Side-chain preferences of an antibody against the ribonuclease P protein

A surface crowded with lysine and arginine is an awkward one to bind. These long, flexible side chains are well solvated, and a partner that covers them must make up for the water it displaces while also fitting the nonpolar residues nearby. The target here, the protein component of ribonuclease P from Gammaproteobacteria, presents such a surface to an antibody Fv. All structures and outcomes below come from computation, and no affinity has been measured.

The target sequence is: MTSYTFTRELRLLTPAQFKSVFSNPIKASSAEITLLAIPNSEQHPRLGLTVAKRYVKRANQRNRIKRVIRDSFRLNQHNIPHLDIVVLVRNGVMEMENAELNKLIEKLWRKLSRRYNG

The starting Fv is: VH: QVQLVQSGAEVKKPGASVKVSCKGSGYNFAIGYIHWVRQAPGQRLEWIGEILVIISDKKYNQKFKGRVTLTVDISASTAYMELSSLRSEDTAVYYCARADLYNINLHYLEIWGQGTLVTVSS VL: DVVMTQSPLSLPVTPGEPASISCRSSQSLLDDDGDNLLNWYLQKPGQSPQLLIYGASNRASGVPDRFSGSGSGTDFTLKISRVEAEDVGVYYCMQVFDDPDTFGQGTKVEIK

Modelled complex:
Amino acid sequence: MTSYTFTRELRLLTPAQFKSVFSNPIKASSAEITLLAIPNSEQHPRLGLTVAKRYVKRANQRNRIKRVIRDSFRLNQHNIPHLDIVVLVRNGVMEMENAELNKLIEKLWRKLSRRYNG
Amino acid sequence: QVQLVQSGAEVKKPGASVKVSCKGSGYNFAIGYIHWVRQAPGQRLEWIGEILVIISDKKYNQKFKGRVTLTVDISASTAYMELSSLRSEDTAVYYCARADLYNINLHYLEIWGQGTLVTVSS
Amino acid sequence: DVVMTQSPLSLPVTPGEPASISCRSSQSLLDDDGDNLLNWYLQKPGQSPQLLIYGASNRASGVPDRFSGSGSGTDFTLKISRVEAEDVGVYYCMQVFDDPDTFGQGTKVEIK
């Protein structure tokens, strides 16, 4: 049975892990969200979330955005390439409803996969 | 190691424009923010705006009301600040400064350029 | 705009003595994560500003431990436990809580 849990191994947690992604990333973006990624040597992708207060001023909105993105990652973890992925958001993301945001991030996982494989 | 090097001093007439360059080295220029800050003679530091380099996302101090344009050329590792419709009160030293993407809410400016004196006189 | 007010504006000091600089903001800089969005910079004569303290109380890399920052909300203090000749210059607080980012007037520290 395939697990879809969001375990600690699926997270980027340390400054060094984030800086590794920043060194020479693959990019996939929209007006509202940018993904930065590098290949990893793990058996799965890993996710680092940053939702800057400059773009999303209210804490409940930052938590909502993080939850939607984390849940999408968790449910797609077996279809995303083995990449360390950092998510950057912009102002427009706050105005998006959960369904719209989910549709956008799923499109971005596919775009990232195409750029990695292509 | 990490450096920001700015273009040289400029003398301009009122109504003209100026474009100051800021070249980064010793790090991946695409990753992080470039901020612009100015200091008129004897005055406090004043924030002009910022650009998130990798996506060219910009935020401006509204005081400059569309007179300022921030751009980047990632292939040249260079950020630019253009200020138009210059006035005598725009005489100042203009600084670029870098904030990285770690701890991004604090926006502390750890690396600064050497400054560019822009003089606006008739 | 958030108004940042420093005092004193001029601070003559004797080498080896302590110095204290106050910075007050027109609104709270304490965010909903418990962070104070206030940074301190030193501009030595003829130089660019350099980061001293971030988040009200954290020393930047390479800053001597004689520098310390404290305070929360609207009232912040930078202290130099023993002033040295190399500490002369203008000290600025900067808020990054609300747009636009704003600086205090500066406090000129000089040897008397």

Residues are numbered sequentially along each chain, without an antibody numbering scheme. Antibody residues carry the prefix VH or VL, and unprefixed residues belong to the target. At the start, acidic VL residues and VH E50 face the basic stretch from K53 to R62, while nonpolar VH residues lie against P15, F22 and P25. Each design is made from and compared with the working design, meaning the best one so far.

The first design combines VH Y102L + VL D98H. The tyrosine, in CDR-H3, rests on P15, and the aspartate, in CDR-L3, forms a salt bridge with K57. Predicted affinity rises, and both mutations enter the working design. The leucine reaches F18 and K19 as well as P15, whereas the histidine makes no lasting contact. Nearby, VL D32 switches its salt bridge from R62 to R58. A better fit of leucine against the helix is a plausible cause, but neither mutation is tested alone.

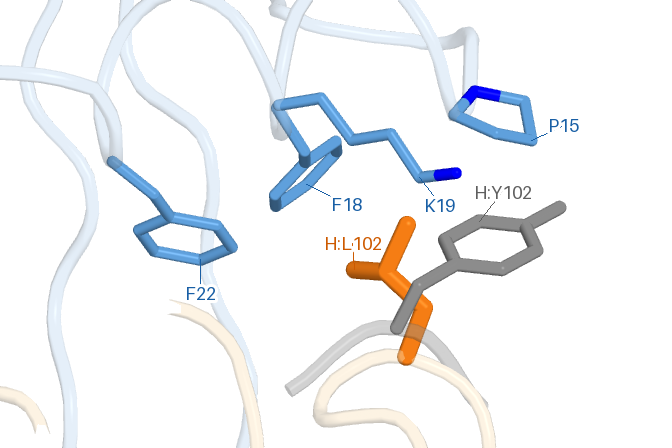
VH Y102L beside P15, F18, K19 and F22, with the old side chain in gray, the new one in orange and target residues in blue. Here and below, any dashes link polar atoms that lie close in one sampled model; the description keeps to bonds found in a majority of the models.

In VH E50R + VL V96Y, the glutamate being replaced sits in CDR-H2 and forms a salt bridge with R54, which the CDR-L3 valine only grazes. The calculation strongly disfavors the pair. No reliable binding arrangement emerges, so new contacts cannot be described. An arginine facing R54 would be expected to repel it, although the bulk of the tyrosine may also contribute.

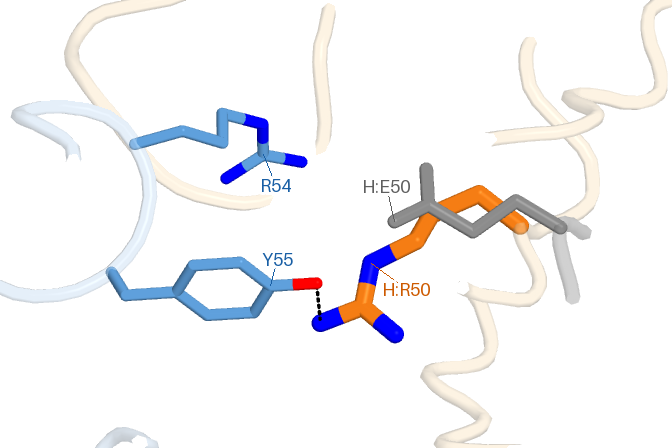
VH E50R with target residues R54 and Y55.

VL D101S removes another salt-bridge partner of R54, this one in CDR-L3. Predicted affinity falls, and the aspartate stays. Serine hardly reaches the arginine, so the lost charge pairing probably goes uncompensated.

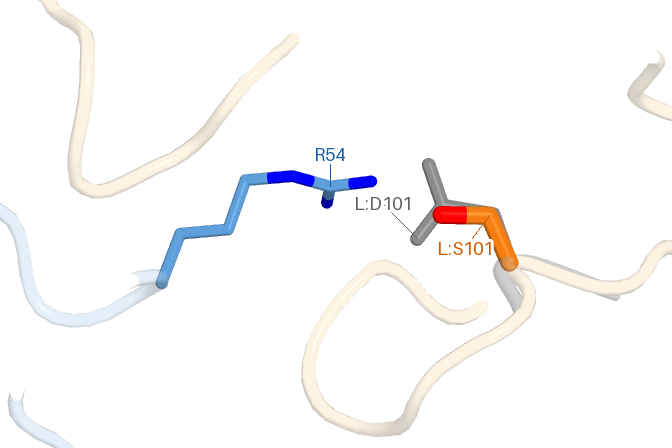
VL D101S with target residue R54.

VL D101L replaces the same partner of R54 with a larger, nonpolar residue. This is predicted to be neutral and, like any mutation that only ties, is not carried forward. Leucine lies against R54, which gains a salt bridge to VL D99 and loses its hydrogen bond to VH H107. Taken with the serine result, this suggests that the charge at this position is dispensable when packing and a neighboring carboxylate take its place.

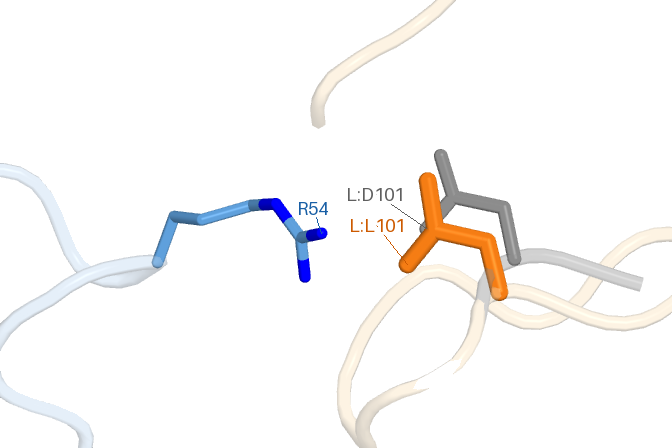
VL D101L with target residue R54.

VH I31V shortens a CDR-H1 residue that leans on F22. The prediction is essentially unchanged. Valine still meets the ring, so the extra carbon of isoleucine appears to add little.

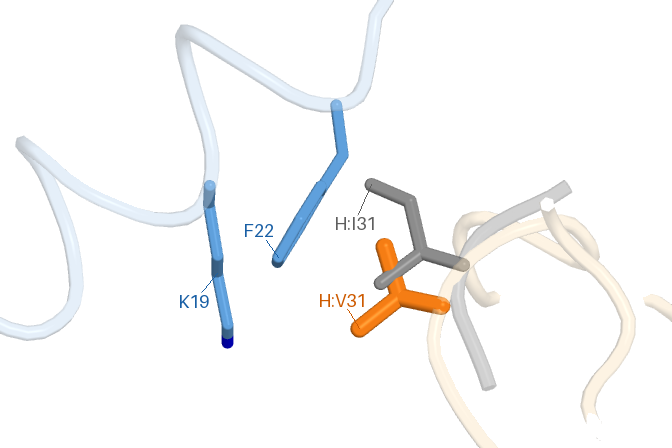
VH I31V beside target residues K19 and F22.

VH I55T + VL D31Q alters a CDR-H2 isoleucine in contact with R90 and a CDR-L1 aspartate paired with K53. The design comes out level in the prediction. Threonine touches T34 and R90, and glutamine stays against K53 without the salt bridge, while VL D32 turns from R58 back to R62. The lysine may tolerate the loss because VL D33 also pairs with it, though the two mutations could be offsetting each other.

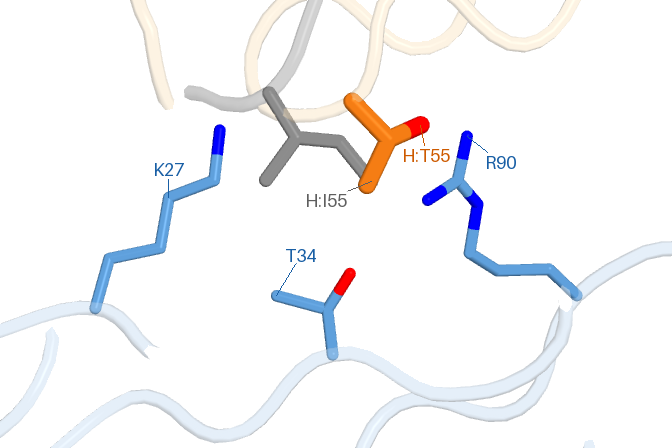
VH I55T among target residues K27, T34 and R90.

VH I55L + VL D33E changes the same isoleucine at R90, together with the CDR-L1 aspartate that bridges K53 and R62. The calculation shows no clear preference. Leucine contacts T34 and R90, and glutamate keeps the salt bridges while reaching A59. Elsewhere, the hydrogen bond from VH H107 to R54 and the pairing of VL D32 with R58 disappear. Both mutations preserve the character of the side chain, which probably explains the tolerance.

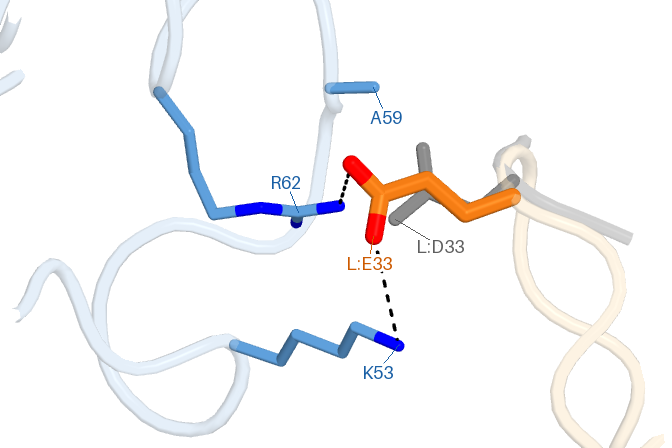
VL D33E among target residues K53, A59 and R62.

VL D32A truncates a CDR-L1 aspartate that lies against R58 and A59, forming a salt bridge with the former and a hydrogen bond to the backbone of the latter. The mutation is predicted to be deleterious and is set aside. Alanine retains only a glancing contact with A59, and VH H107 loses its hydrogen bond to R54. Since other designs shed the R58 salt bridge without evident cost, the backbone hydrogen bond and close fit at A59 may be the more important losses.

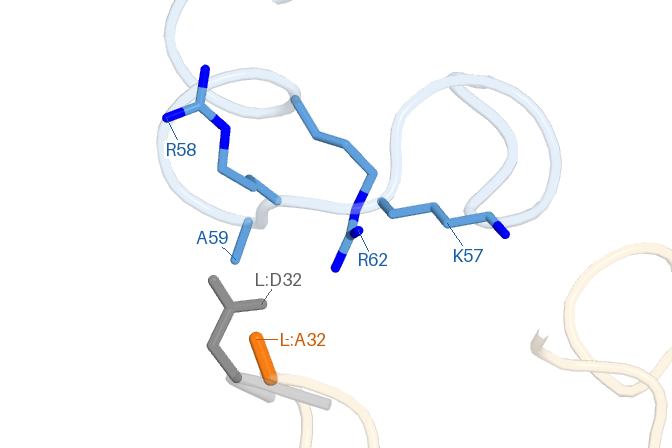
VL D32A with target residues K57, R58, A59 and R62.

VH I54L moves the branch point of a CDR-H2 side chain that sits on L36, in a target strand. Predicted affinity holds steady. Leucine touches F22, P25 and L36, and its backbone hydrogen-bonds to K27, while VL D32 loses its salt bridge to R58. Wider contact thus brings no net computed gain, and either aliphatic shape seems to suit this patch.

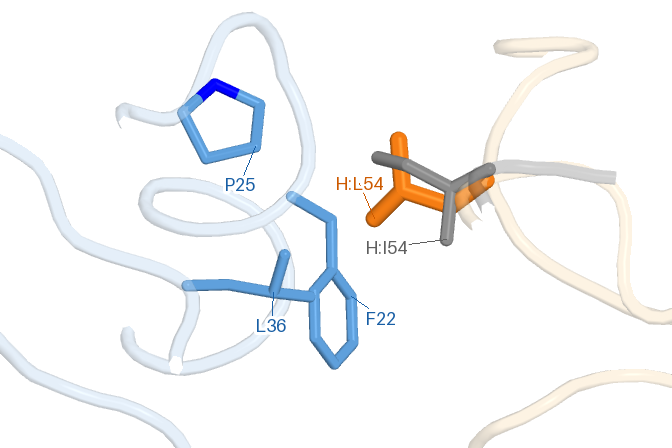
VH I54L beside target residues F22, P25 and L36.

VH E50K reverses the charge of the glutamate paired with R54, with no accompanying mutation. Predicted affinity falls sharply, and the Fv cannot be placed on the target with confidence. Here the effect belongs to VH position 50 alone. The likely reason, consistent with the earlier arginine design, is that attraction to R54 gives way to repulsion.

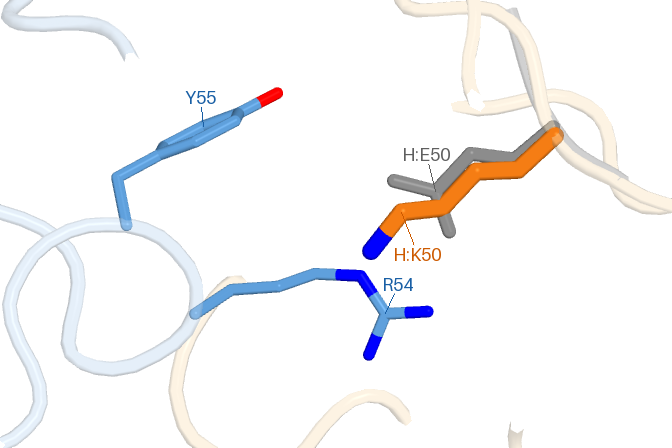
VH E50K laid onto the pose of the working design, with target residues R54 and Y55.

VL L37Q puts an amide in place of a CDR-L1 leucine that has no persistent contact with the target. It comes out far ahead in the prediction and joins the working design. The glutamine itself only brushes K53, but contacts shift around it. VH I104 gains a backbone-to-backbone hydrogen bond with K53, the backbone of VL V96 bonds to R54, and VH L52 meets Y55. VH H107 gives up its hydrogen bond to R54, and VL D32 its packing against R58. The direct contact does not explain so large an effect. One possibility is that a polar residue here lets the charged target loop settle more closely between VH and VL.

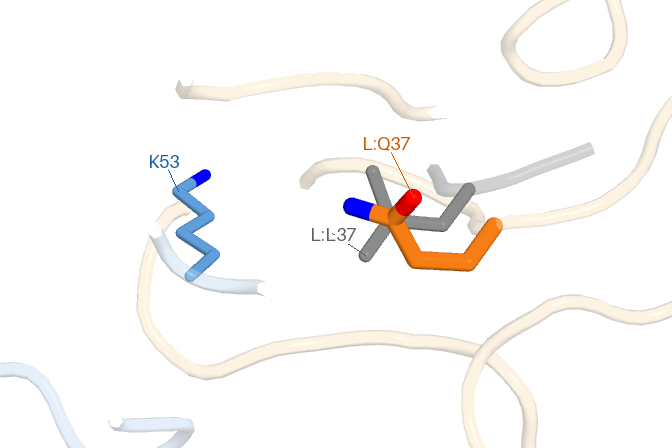
VL L37Q with target residue K53.

VH I31D introduces a charge where isoleucine now touches both K19 and F22. The calculation favors the mutation, and it is kept. Aspartate preserves these contacts and adds a salt bridge to K19. VH D100 also pairs with that lysine, and VH I54 reaches F22. As valine makes little difference in an earlier background, the gain probably reflects charge complementarity more than smaller size.

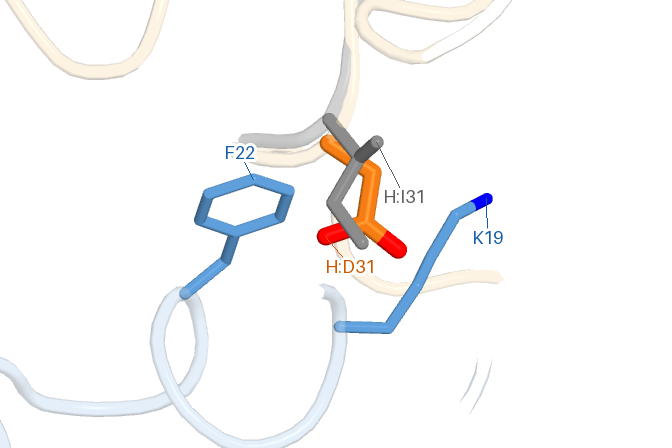
VH I31D beside target residues K19 and F22.

VH N28L + VH D31M replaces that aspartate, along with a CDR-H1 asparagine that hydrogen-bonds to the backbone of F22. Together they are predicted to be neutral. Leucine spreads over K19, F22 and S23, and methionine covers K19 and F22. The salt bridges to K19 vanish, and VH L102 loses contact with K19 and F22. New nonpolar packing may balance these losses, but the individual contributions cannot be separated.

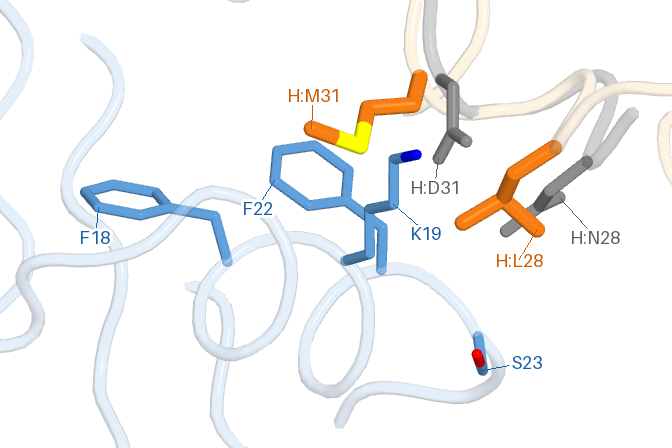
VH N28L + VH D31M with target residues F18, K19, F22 and S23.

VH I54V trims an isoleucine that by now contacts F22, P25 and L36 and bonds to K27 through its backbone. Predicted affinity scarcely moves. Valine gives up only P25, while VH A30 meets F22, VH I55 meets L88 and VH N28 hydrogen-bonds to S23. As with leucine, the patch appears to accommodate a change of aliphatic shape.

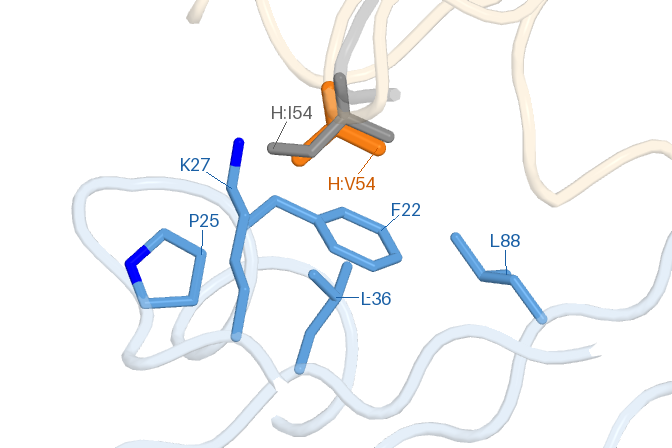
VH I54V among target residues F22, P25, K27, L36 and L88.

VH Y33W enlarges a CDR-H1 aromatic residue that rests on Y55. The calculation neither favors nor disfavors it. Tryptophan keeps that contact and extends to R54, perhaps adding little because the arginine is already well surrounded.

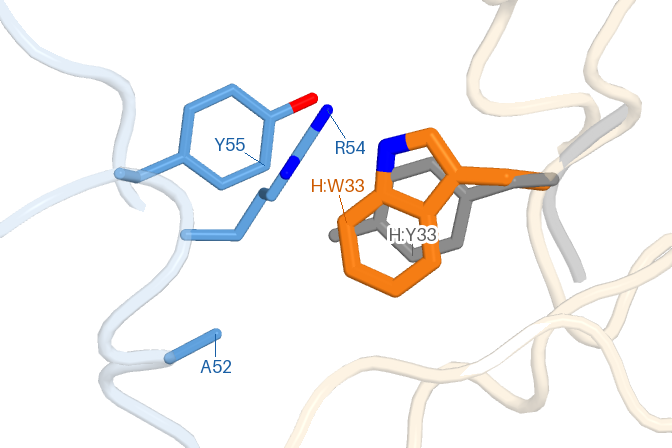
VH Y33W with target residues A52, R54 and Y55.

VL D33E, now made alone, lengthens the aspartate that lies against K53 and pairs with both K53 and R62. The result is a tie in the prediction. Glutamate retains these interactions and adds contact with A59, suggesting that either side-chain length can deliver the carboxylate.

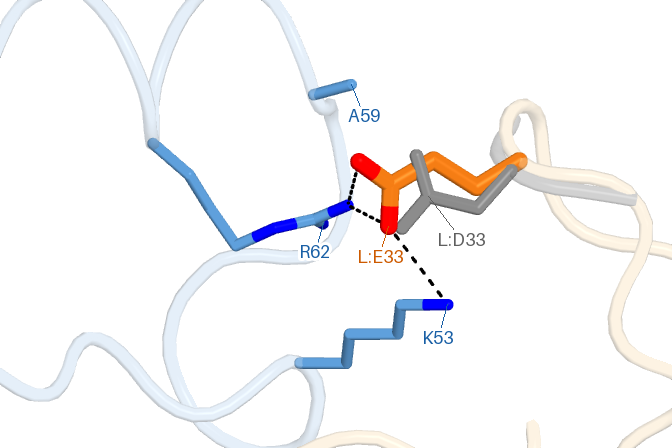
VL D33E with target residues K53, A59 and R62.

VH L52I exchanges a CDR-H2 leucine on Y55 for its isomer. The mutation is predicted to be neutral. Isoleucine remains on Y55, whose hydrogen bond passes from VH D57 to VH E50, while VH Y33 reaches R54 and VH I55 reaches L88. These shifts seem to amount to an equivalent arrangement.

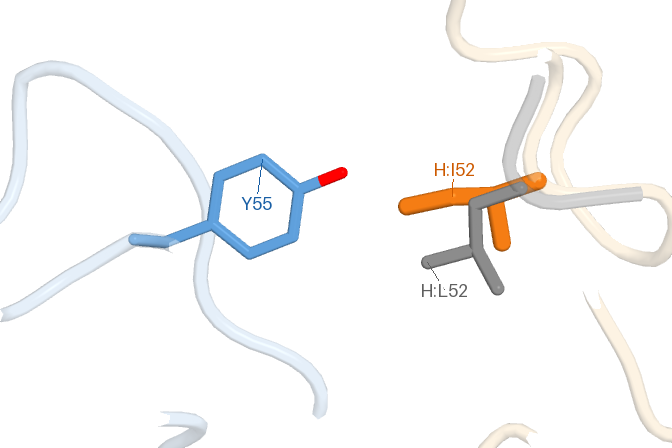
VH L52I with target residue Y55.

The best design overall carries VH I31D + VH Y102L + VL L37Q + VL D98H. It comes out far ahead of the starting Fv in the prediction, and its interface is modelled with confidence.

Its sequence is: VH: QVQLVQSGAEVKKPGASVKVSCKGSGYNFADGYIHWVRQAPGQRLEWIGEILVIISDKKYNQKFKGRVTLTVDISASTAYMELSSLRSEDTAVYYCARADLLNINLHYLEIWGQGTLVTVSS VL: DVVMTQSPLSLPVTPGEPASISCRSSQSLLDDDGDNQLNWYLQKPGQSPQLLIYGASNRASGVPDRFSGSGSGTDFTLKISRVEAEDVGVYYCMQVFHDPDTFGQGTKVEIK

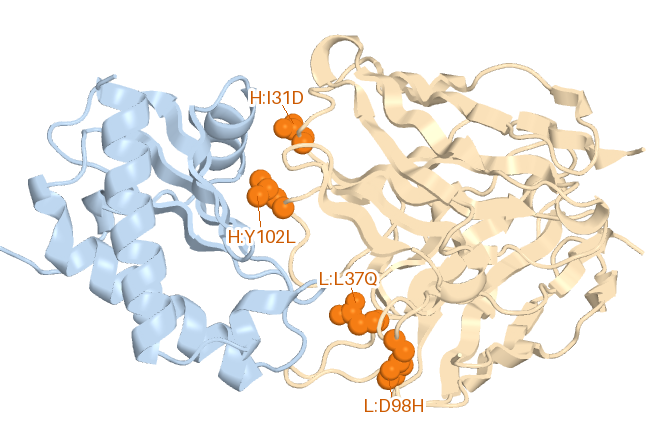
The whole final complex, with the target in pale blue, the Fv in pale orange and the side chains that differ from the start as orange spheres.

Against this target, the predictions favor a binder that surrounds the basic stretch with well-placed carboxylates: VH E50 and VL D101 at R54, VL D32 at the backbone of A59, and aspartate or glutamate at VL position 33 between K53 and R62. They strongly prefer glutamine to leucine at VL position 37, although it hardly contacts the target. On the helix bearing K19 and F22, they favor aspartate over isoleucine at VH position 31. Leucine at VH position 102 also fits there, though its support comes only in combination with VL D98H.

The packing positions appear more permissive, accepting similar aliphatic residues at VH positions 52, 54 and 55 and either tyrosine or tryptophan at VH position 33. Some salt bridges can be traded for packing at no predicted cost, as with leucine at VL position 101. The changes to avoid, according to the calculation, are cutting VL D32 or VL D101 back to a small uncharged residue and, above all, placing a positive charge at VH position 50, opposite R54.